Side-chain changes in a minibinder against a putative methionine synthase

The target was a putative methionine synthase from Heliobacteriaceae, or possibly one domain of it: MALYRFPLTKIDIEETRRYAGLTKAGEAFPEKLLEAACQEGLLHIEGRATWTSYPYNRKDGTIDSKAPFLLQGEGIRHHLAKAEEVVVLAATIGPGLEEAVEEHFAAGRYSHALLLDAAGTTAIEAIANQANRLIEEEAARRGYEATWRFSPGYGDWDLEVQASLLALIEASKLPLQLTSRSMLQPQKSITAIIGLFPRESMKDKEIIAKKNCRNHCQSCNQPNCPARKETQ

The starting binder was this 86-residue miniprotein: GDEELDRMIRRMKEEIEKIREALGEGGEPSDEFIIALVFLILRRLPKKLDDEEIRRILKSFGFDDDEDLEDIRFRYYFRRRFREED

Predicted complex (target, then binder):
Amino acid sequence: MALYRFPLTKIDIEETRRYAGLTKAGEAFPEKLLEAACQEGLLHIEGRATWTSYPYNRKDGTIDSKAPFLLQGEGIRHHLAKAEEVVVLAATIGPGLEEAVEEHFAAGRYSHALLLDAAGTTAIEAIANQANRLIEEEAARRGYEATWRFSPGYGDWDLEVQASLLALIEASKLPLQLTSRSMLQPQKSITAIIGLFPRESMKDKEIIAKKNCRNHCQSCNQPNCPARKETQ
Amino acid sequence: GDEELDRMIRRMKEEIEKIREALGEGGEPSDEFIIALVFLILRRLPKKLDDEEIRRILKSFGFDDDEDLEDIRFRYYFRRRFREED
């Protein structure tokens, strides 16, 4: 299990606008505000990730770790229906950005604090995407294809499993903690599971579609995904 | 308590006016932006407000009393991919 560092050279402004809830109408609104938040956010990023692979029994939903862990939830079980292994991933951008958000909030700069918070969401997604690509490359060398990532709290997958996922990755290697409500600290952090399955078990079109989740939301089997792009 | 919350709301309305000025003629922040800003403040309060208090705050920002709070909370959490907060 390796600890990875992921530098970012930019925080995508359009993704930040989407997370902030600003409309596309009026490109002038508030482009300078978004640029300022993304530029500041970049200064606070310390992207880190780690992941571990385990054998997976798709018949009963068991991750074959030292203390076997049963996955419960129709969404996650369907997501892993063809998987023979799972990769458990944790990632964070560190606490610096959310500390800056708190400083802006304390200073009464509420709009900037919200935009900076949205930039943080964009950043952690970018870190997770970079980690995903490395996981996919490693899996491909072993003849496996990867599902897109699925996190606790989405669909019918219980958020309380957060602690179990962190135990599977030895979270002590990342500066991550859980609150009493099973939320991650730092706030701009994720845990996720990725299924690995033999390339021969899927058609090439299916493999391509699943690897491009963010660009192919229409074919995605997660209709409630918060980042789902409109077809328009 | 209440005085601190009123001060925060006043500051938030001032920030919204600055945004309107930057937008120019007829520009207006989305309802989703205003909701996100309100819930950003609510998250940072030392105690959790009840639904009636939240409705009062939203009403001060122009939302109707009959707005579905669960829909409003969903719209806020919809923006926060992979984050689960109360």

The site took in the target's helical residues between Val101 and Leu115, the stretch from Tyr19 to Pro30, and nearby loops. Every structure and outcome here came from a model, so the effects are plausible but untested. Each round made two substitutions in the template, the best design up to that point.

We began with I19K and R44K. The binder's Ile19 lay against target Phe29, while its Arg44 rested on Phe105 and formed a salt bridge with Glu102. Predicted binding was weaker, and the model could not place the variant with confidence. A charge beside Phe29 may have been costly, as may the shorter reach of lysine at 44.

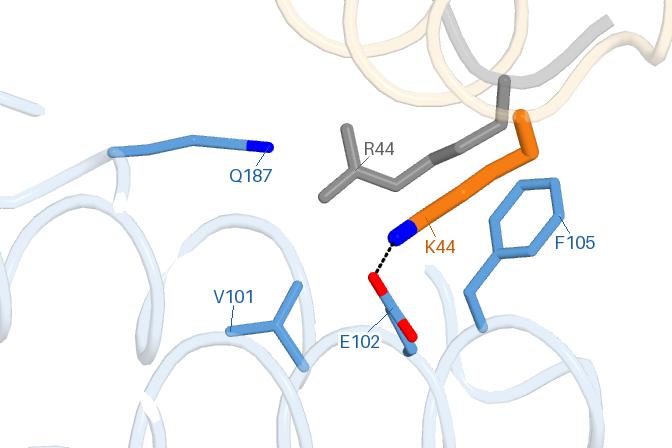
R44K near target Glu102 and Phe105, with the old side chain in gray, the new one in orange and target residues in blue. Throughout, dashed lines are the polar contacts of just the one model drawn; the description keeps to bonds found in a majority of the models.

Round two tried R79F and E84K in the binder's tail, where Arg79 touched target Gly21 and Glu84 touched Met183. Predicted binding was essentially unchanged, so the template stayed. In a shifted pose, Phe79 only grazed target Arg18 and Tyr19, and Lys84 brushed Met183, suggesting that the original contacts counted for little.

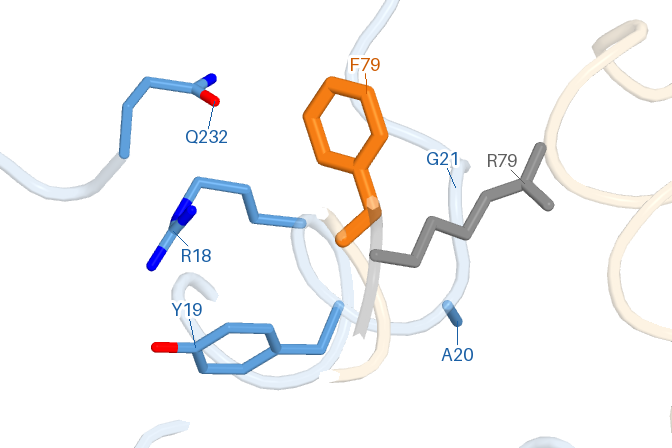
R79F with target Arg18, Tyr19, Ala20 and Gly21.

Next came E32Q and R81G. Binder Glu32 sat against target Gly21; Arg81 touched Pro226 and paired with Glu125, but also lay near the positive Arg149. The pair was predicted to strengthen binding and entered the template. Gln32 had no lasting contact and Gly81 hardly reached target Met183, but the binder shifted and its Leu40 met target Tyr110. Relief of charge repulsion or better seating might explain the gain.

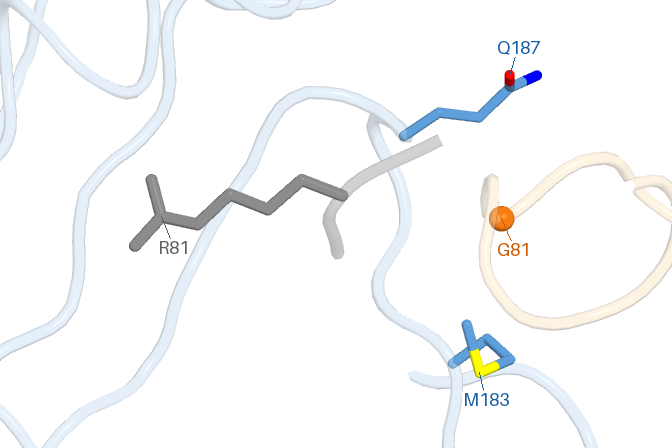
R81G near target Met183 and Gln187, with the old binder laid onto the new pose.

Round four combined P29S and R79E. The binder's Pro29 made no steady contact, and its Arg79 now just skimmed target Met183. This was a much poorer predicted binder, with no reliable pose. Lost contacts could not account for that, though proline may have been holding its loop in shape.

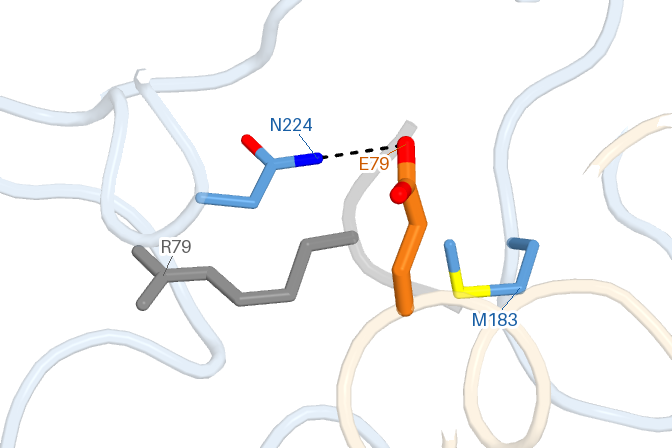
R79E with target Met183 and Asn224.

In round five, I19L and R44M replaced the binder's isoleucine against target Phe29 and Pro30 and its arginine against Glu102 and Phe105. Predicted binding was far weaker. Leu19 kept only Phe29, and Met44 packed on target Val101, Glu102 and Phe105 but could form no salt bridge. Binder Arg11 also lost a hydrogen bond, and Leu40 left Tyr110. Greasy contact was perhaps a poor exchange for the charge pair.

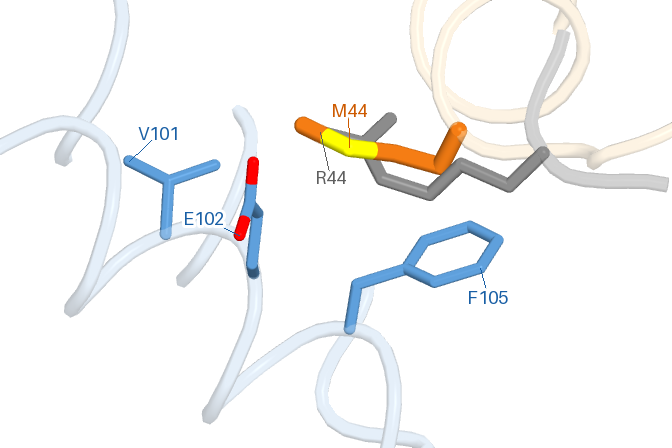
R44M with target Val101, Glu102 and Phe105.

Then came R11S and I41M. Binder Arg11 hydrogen-bonded to the backbone of target Ala107 and lay on Gly108 and Tyr110, while Ile41 packed against Phe105 and Tyr110. Together they were expected to reduce affinity sharply, and no dependable pose emerged. Serine was probably too short to do arginine's job, and flexible methionine may have fitted the aromatic rings less snugly.

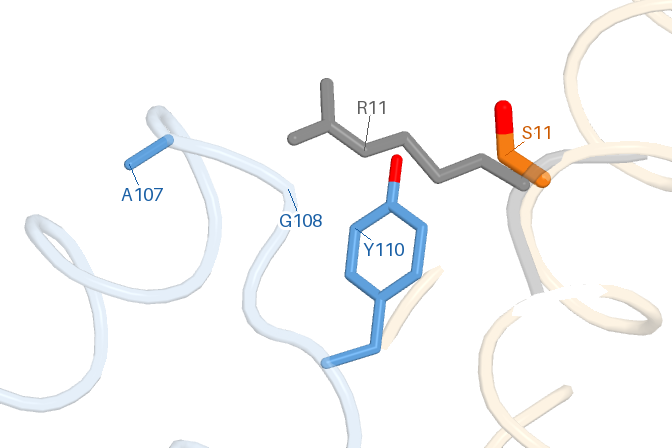
R11S near target Ala107, Gly108 and Tyr110, with the variant laid onto the earlier pose.

Round seven paired R11Q with R44K, revisiting the binder's arginines at the target's Ala107 backbone and at Glu102. The combination was predicted to be harmful. Lys44 kept the salt bridge, and Gln11 hydrogen-bonded to target Tyr110 but gave up Ala107 and Gly108. Binder Glu15 lost its bond to the Ser111 backbone, and Leu40 slipped off Tyr110. Keeping the charge pair was apparently not enough.

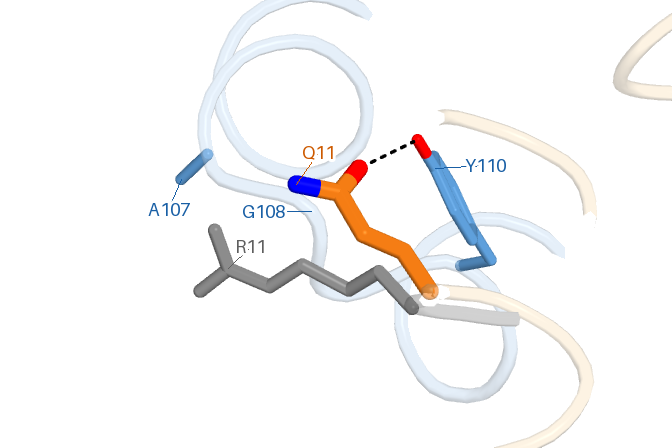
R11Q with target Ala107, Gly108 and Tyr110.

L37I and D86S followed. Binder Leu37 packed against target Tyr110 and Leu114, whereas Asp86, at the chain's end, had no regular partner. Predicted binding fell steeply, leaving the pose uncertain. Isoleucine branches closer to the backbone than leucine, which may have spoiled a close fit, although the two substitutions were not separated.

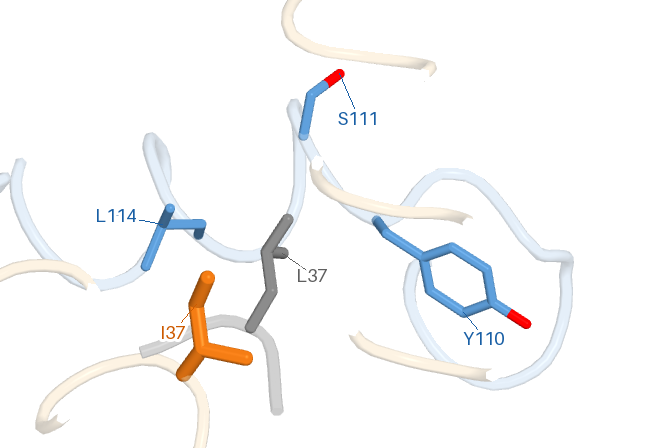
L37I with target Tyr110, Ser111 and Leu114.

Round nine brought F78M and R80Y. The binder's Phe78 scarcely touched target Met183, and its Arg80 formed a salt bridge with Asp117, close to Lys188. These were predicted to be very harmful, and the model settled on no clear pose. Tyrosine could not replace the charge pair, and losing Phe78 might have disturbed the binder's own packing.

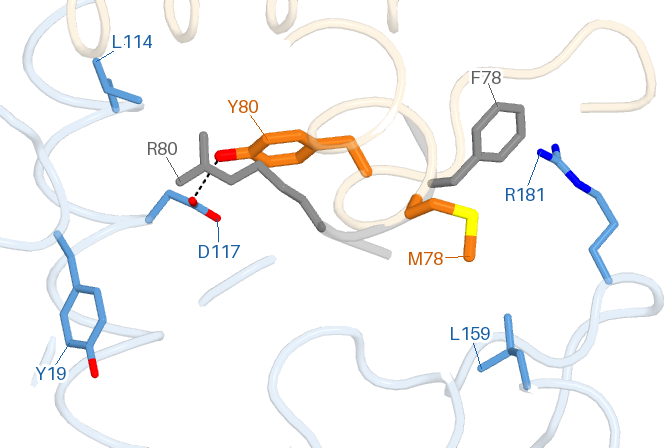
R80Y and F78M with target Tyr19, Leu114, Asp117, Leu159 and Arg181.

In round ten the substitutions were S30R and R83S. Binder Ser30 lightly touched target Gly21, Leu22 and Glu27, and Arg83 held no steady contact. The variant was a far poorer predicted binder and could not be placed reliably. A bulky, positive arginine may have been unwelcome beside the target loop bearing Lys24.

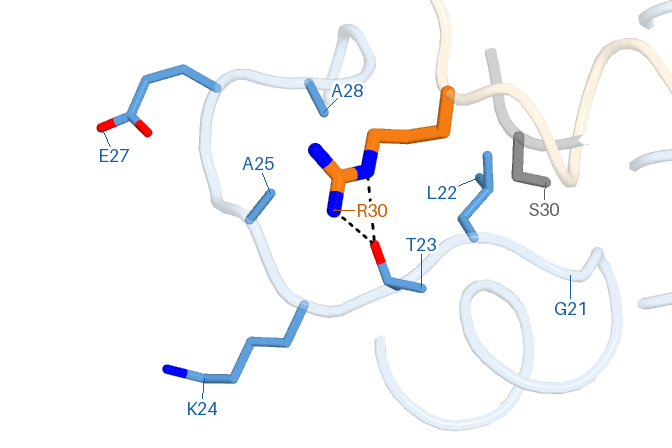
S30R beside the target loop from Gly21 to Ala28.

Round eleven tried S30D, at that same lightly touching serine, with A36Q, where the binder's alanine rested on target Leu114. This was expected to enhance affinity, and it became the template. Asp30 packed on target Leu22 and Lys24 and hydrogen-bonded to the Lys24 backbone. Gln36 kept Leu114 and bonded to the backbone of Tyr19 and Ala20. Both probably helped pin down this stretch, since carboxylates and amides suit exposed backbone groups, but their shares were unknown.

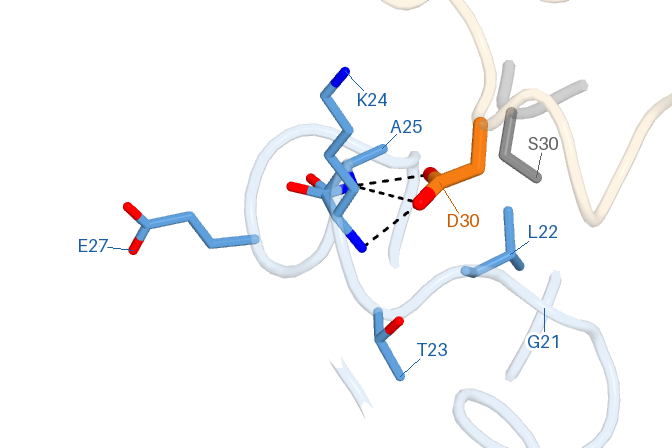
S30D with target Gly21, Leu22, Thr23, Lys24, Ala25 and Glu27.

We moved on to L37S and E84L. Binder Leu37 still lay on target Tyr110 and Leu114, and Glu84 grazed Met183. Predicted binding was much weaker. Ser37 barely reached Leu114, Leu84 found no stable partner, and binder Arg11 and Glu15 lost contacts with the target's Gly108, Arg109 and Ser111. As with isoleucine, the likely problem was losing leucine's fit.

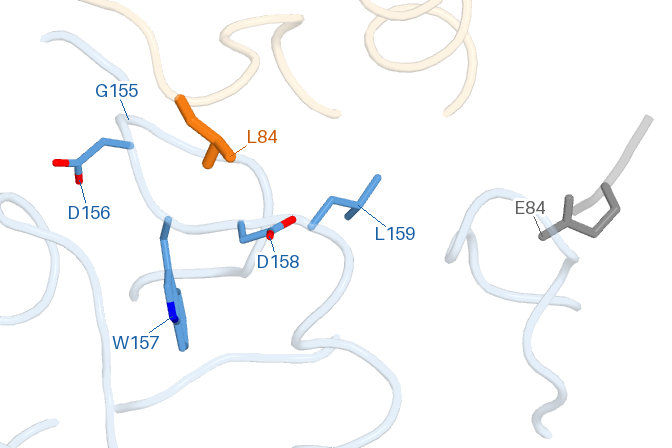
E84L near target Gly155 to Leu159, with the old binder laid onto the new pose.

Round thirteen made E15Q and R79W. The binder's Glu15 lay on target Arg109 and hydrogen-bonded to Ser111, while Arg79 brushed Thr121 and Arg18 through Gly21. The pair was predicted to weaken binding greatly. Gln15 bonded to target Gly108, Tyr110 and Ser111 but left Arg109; Trp79 made no lasting contact, and binder Arg80 lost its salt bridge with Asp117. The new hydrogen bonds may not have made up for lost charge attraction.

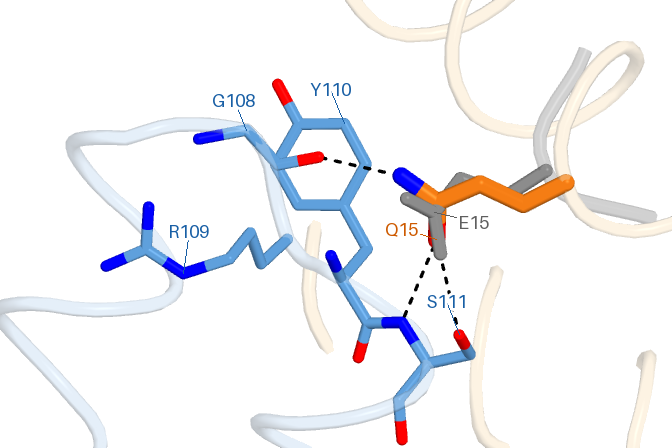
E15Q with target Gly108, Arg109, Tyr110 and Ser111.

Next were L23M and I35L. Binder Leu23 packed on target Ala28 and Phe29, and Ile35 had no consistent contact. Predicted binding was far stronger, and both were carried forward. The pose shifted, yet Met23 touched the same residues and Leu35 stayed clear of the target, so contacts did not explain the gain. Methionine may have fitted Phe29 better, or leucine may have steadied the binder's helix.

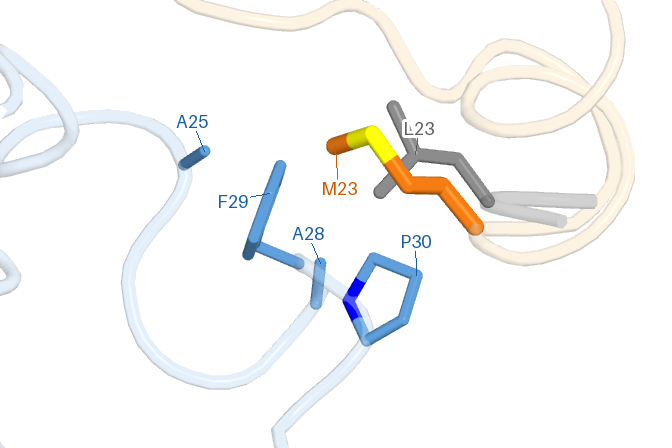
L23M with target Ala25, Ala28, Phe29 and Pro30.

Round fifteen tested L40F and R79N. Binder Leu40 packed on target Phe105 and Tyr110, and Arg79 now had no steady partner. The result was a poorer predicted binder. Phe40 spread over target Val101, Phe105, Ala113, Leu114 and Asp117 but lost Tyr110, while Asn79 remained unengaged. The larger ring may have pushed the helix out of its preferred position.

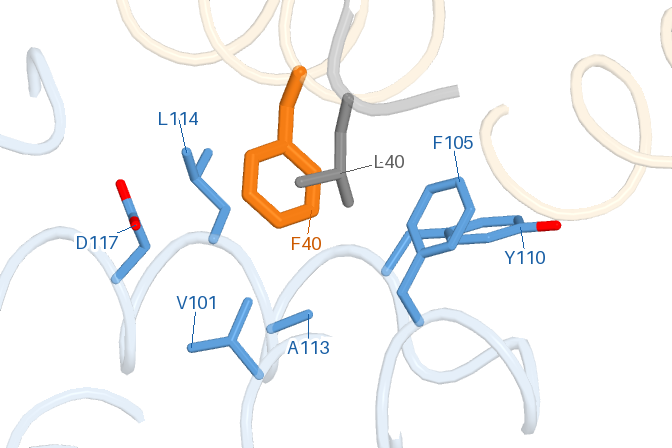
L40F with target Val101, Phe105, Tyr110, Ala113, Leu114 and Asp117.

The best design came from round fourteen and carried L23M, S30D, E32Q, I35L, A36Q and R81G. It was a far better predicted binder than the start, with a confidently modelled interface: GDEELDRMIRRMKEEIEKIREAMGEGGEPDDQFILQLVFLILRRLPKKLDDEEIRRILKSFGFDDDEDLEDIRFRYYFRRGFREED

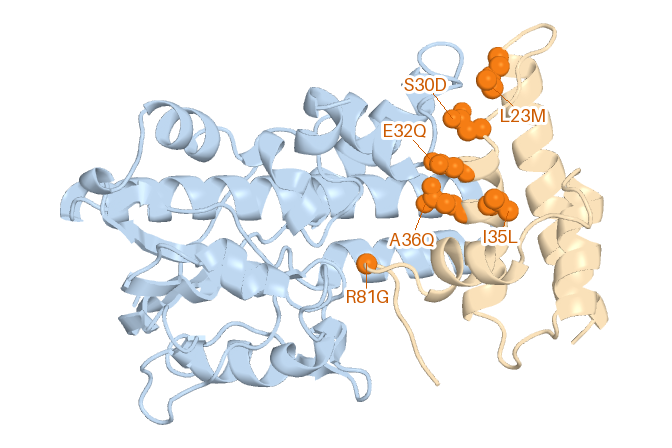
The final complex, with the target in pale blue, the binder in pale orange and side chains differing from the start as orange spheres.

So what did this target want? Bearing in mind that substitutions always came in pairs, the predictions favored a hydrophobic face around target Phe105, Tyr110 and Leu114, supplied by binder Met8, Met12, Phe33, Leu37, Leu40 and Ile41, with Ile19 and Met23 covering target Phe29. Around it they favored polar anchors on the binder: Arg11 and Glu15 for the backbone from Gly108 to Ser111, Arg44 for Glu102, and Asp30 and Gln36 for the backbone from Tyr19 to Ala25.

They disfavored designs that shortened either arginine, neutralized Glu15, put a positive charge at binder positions 19 or 30, or reshaped the side chains at 37, 40 or 41. The binder's tail made no steady contact in the final model, yet most variants that altered it fared worse, so it was not clearly free to change.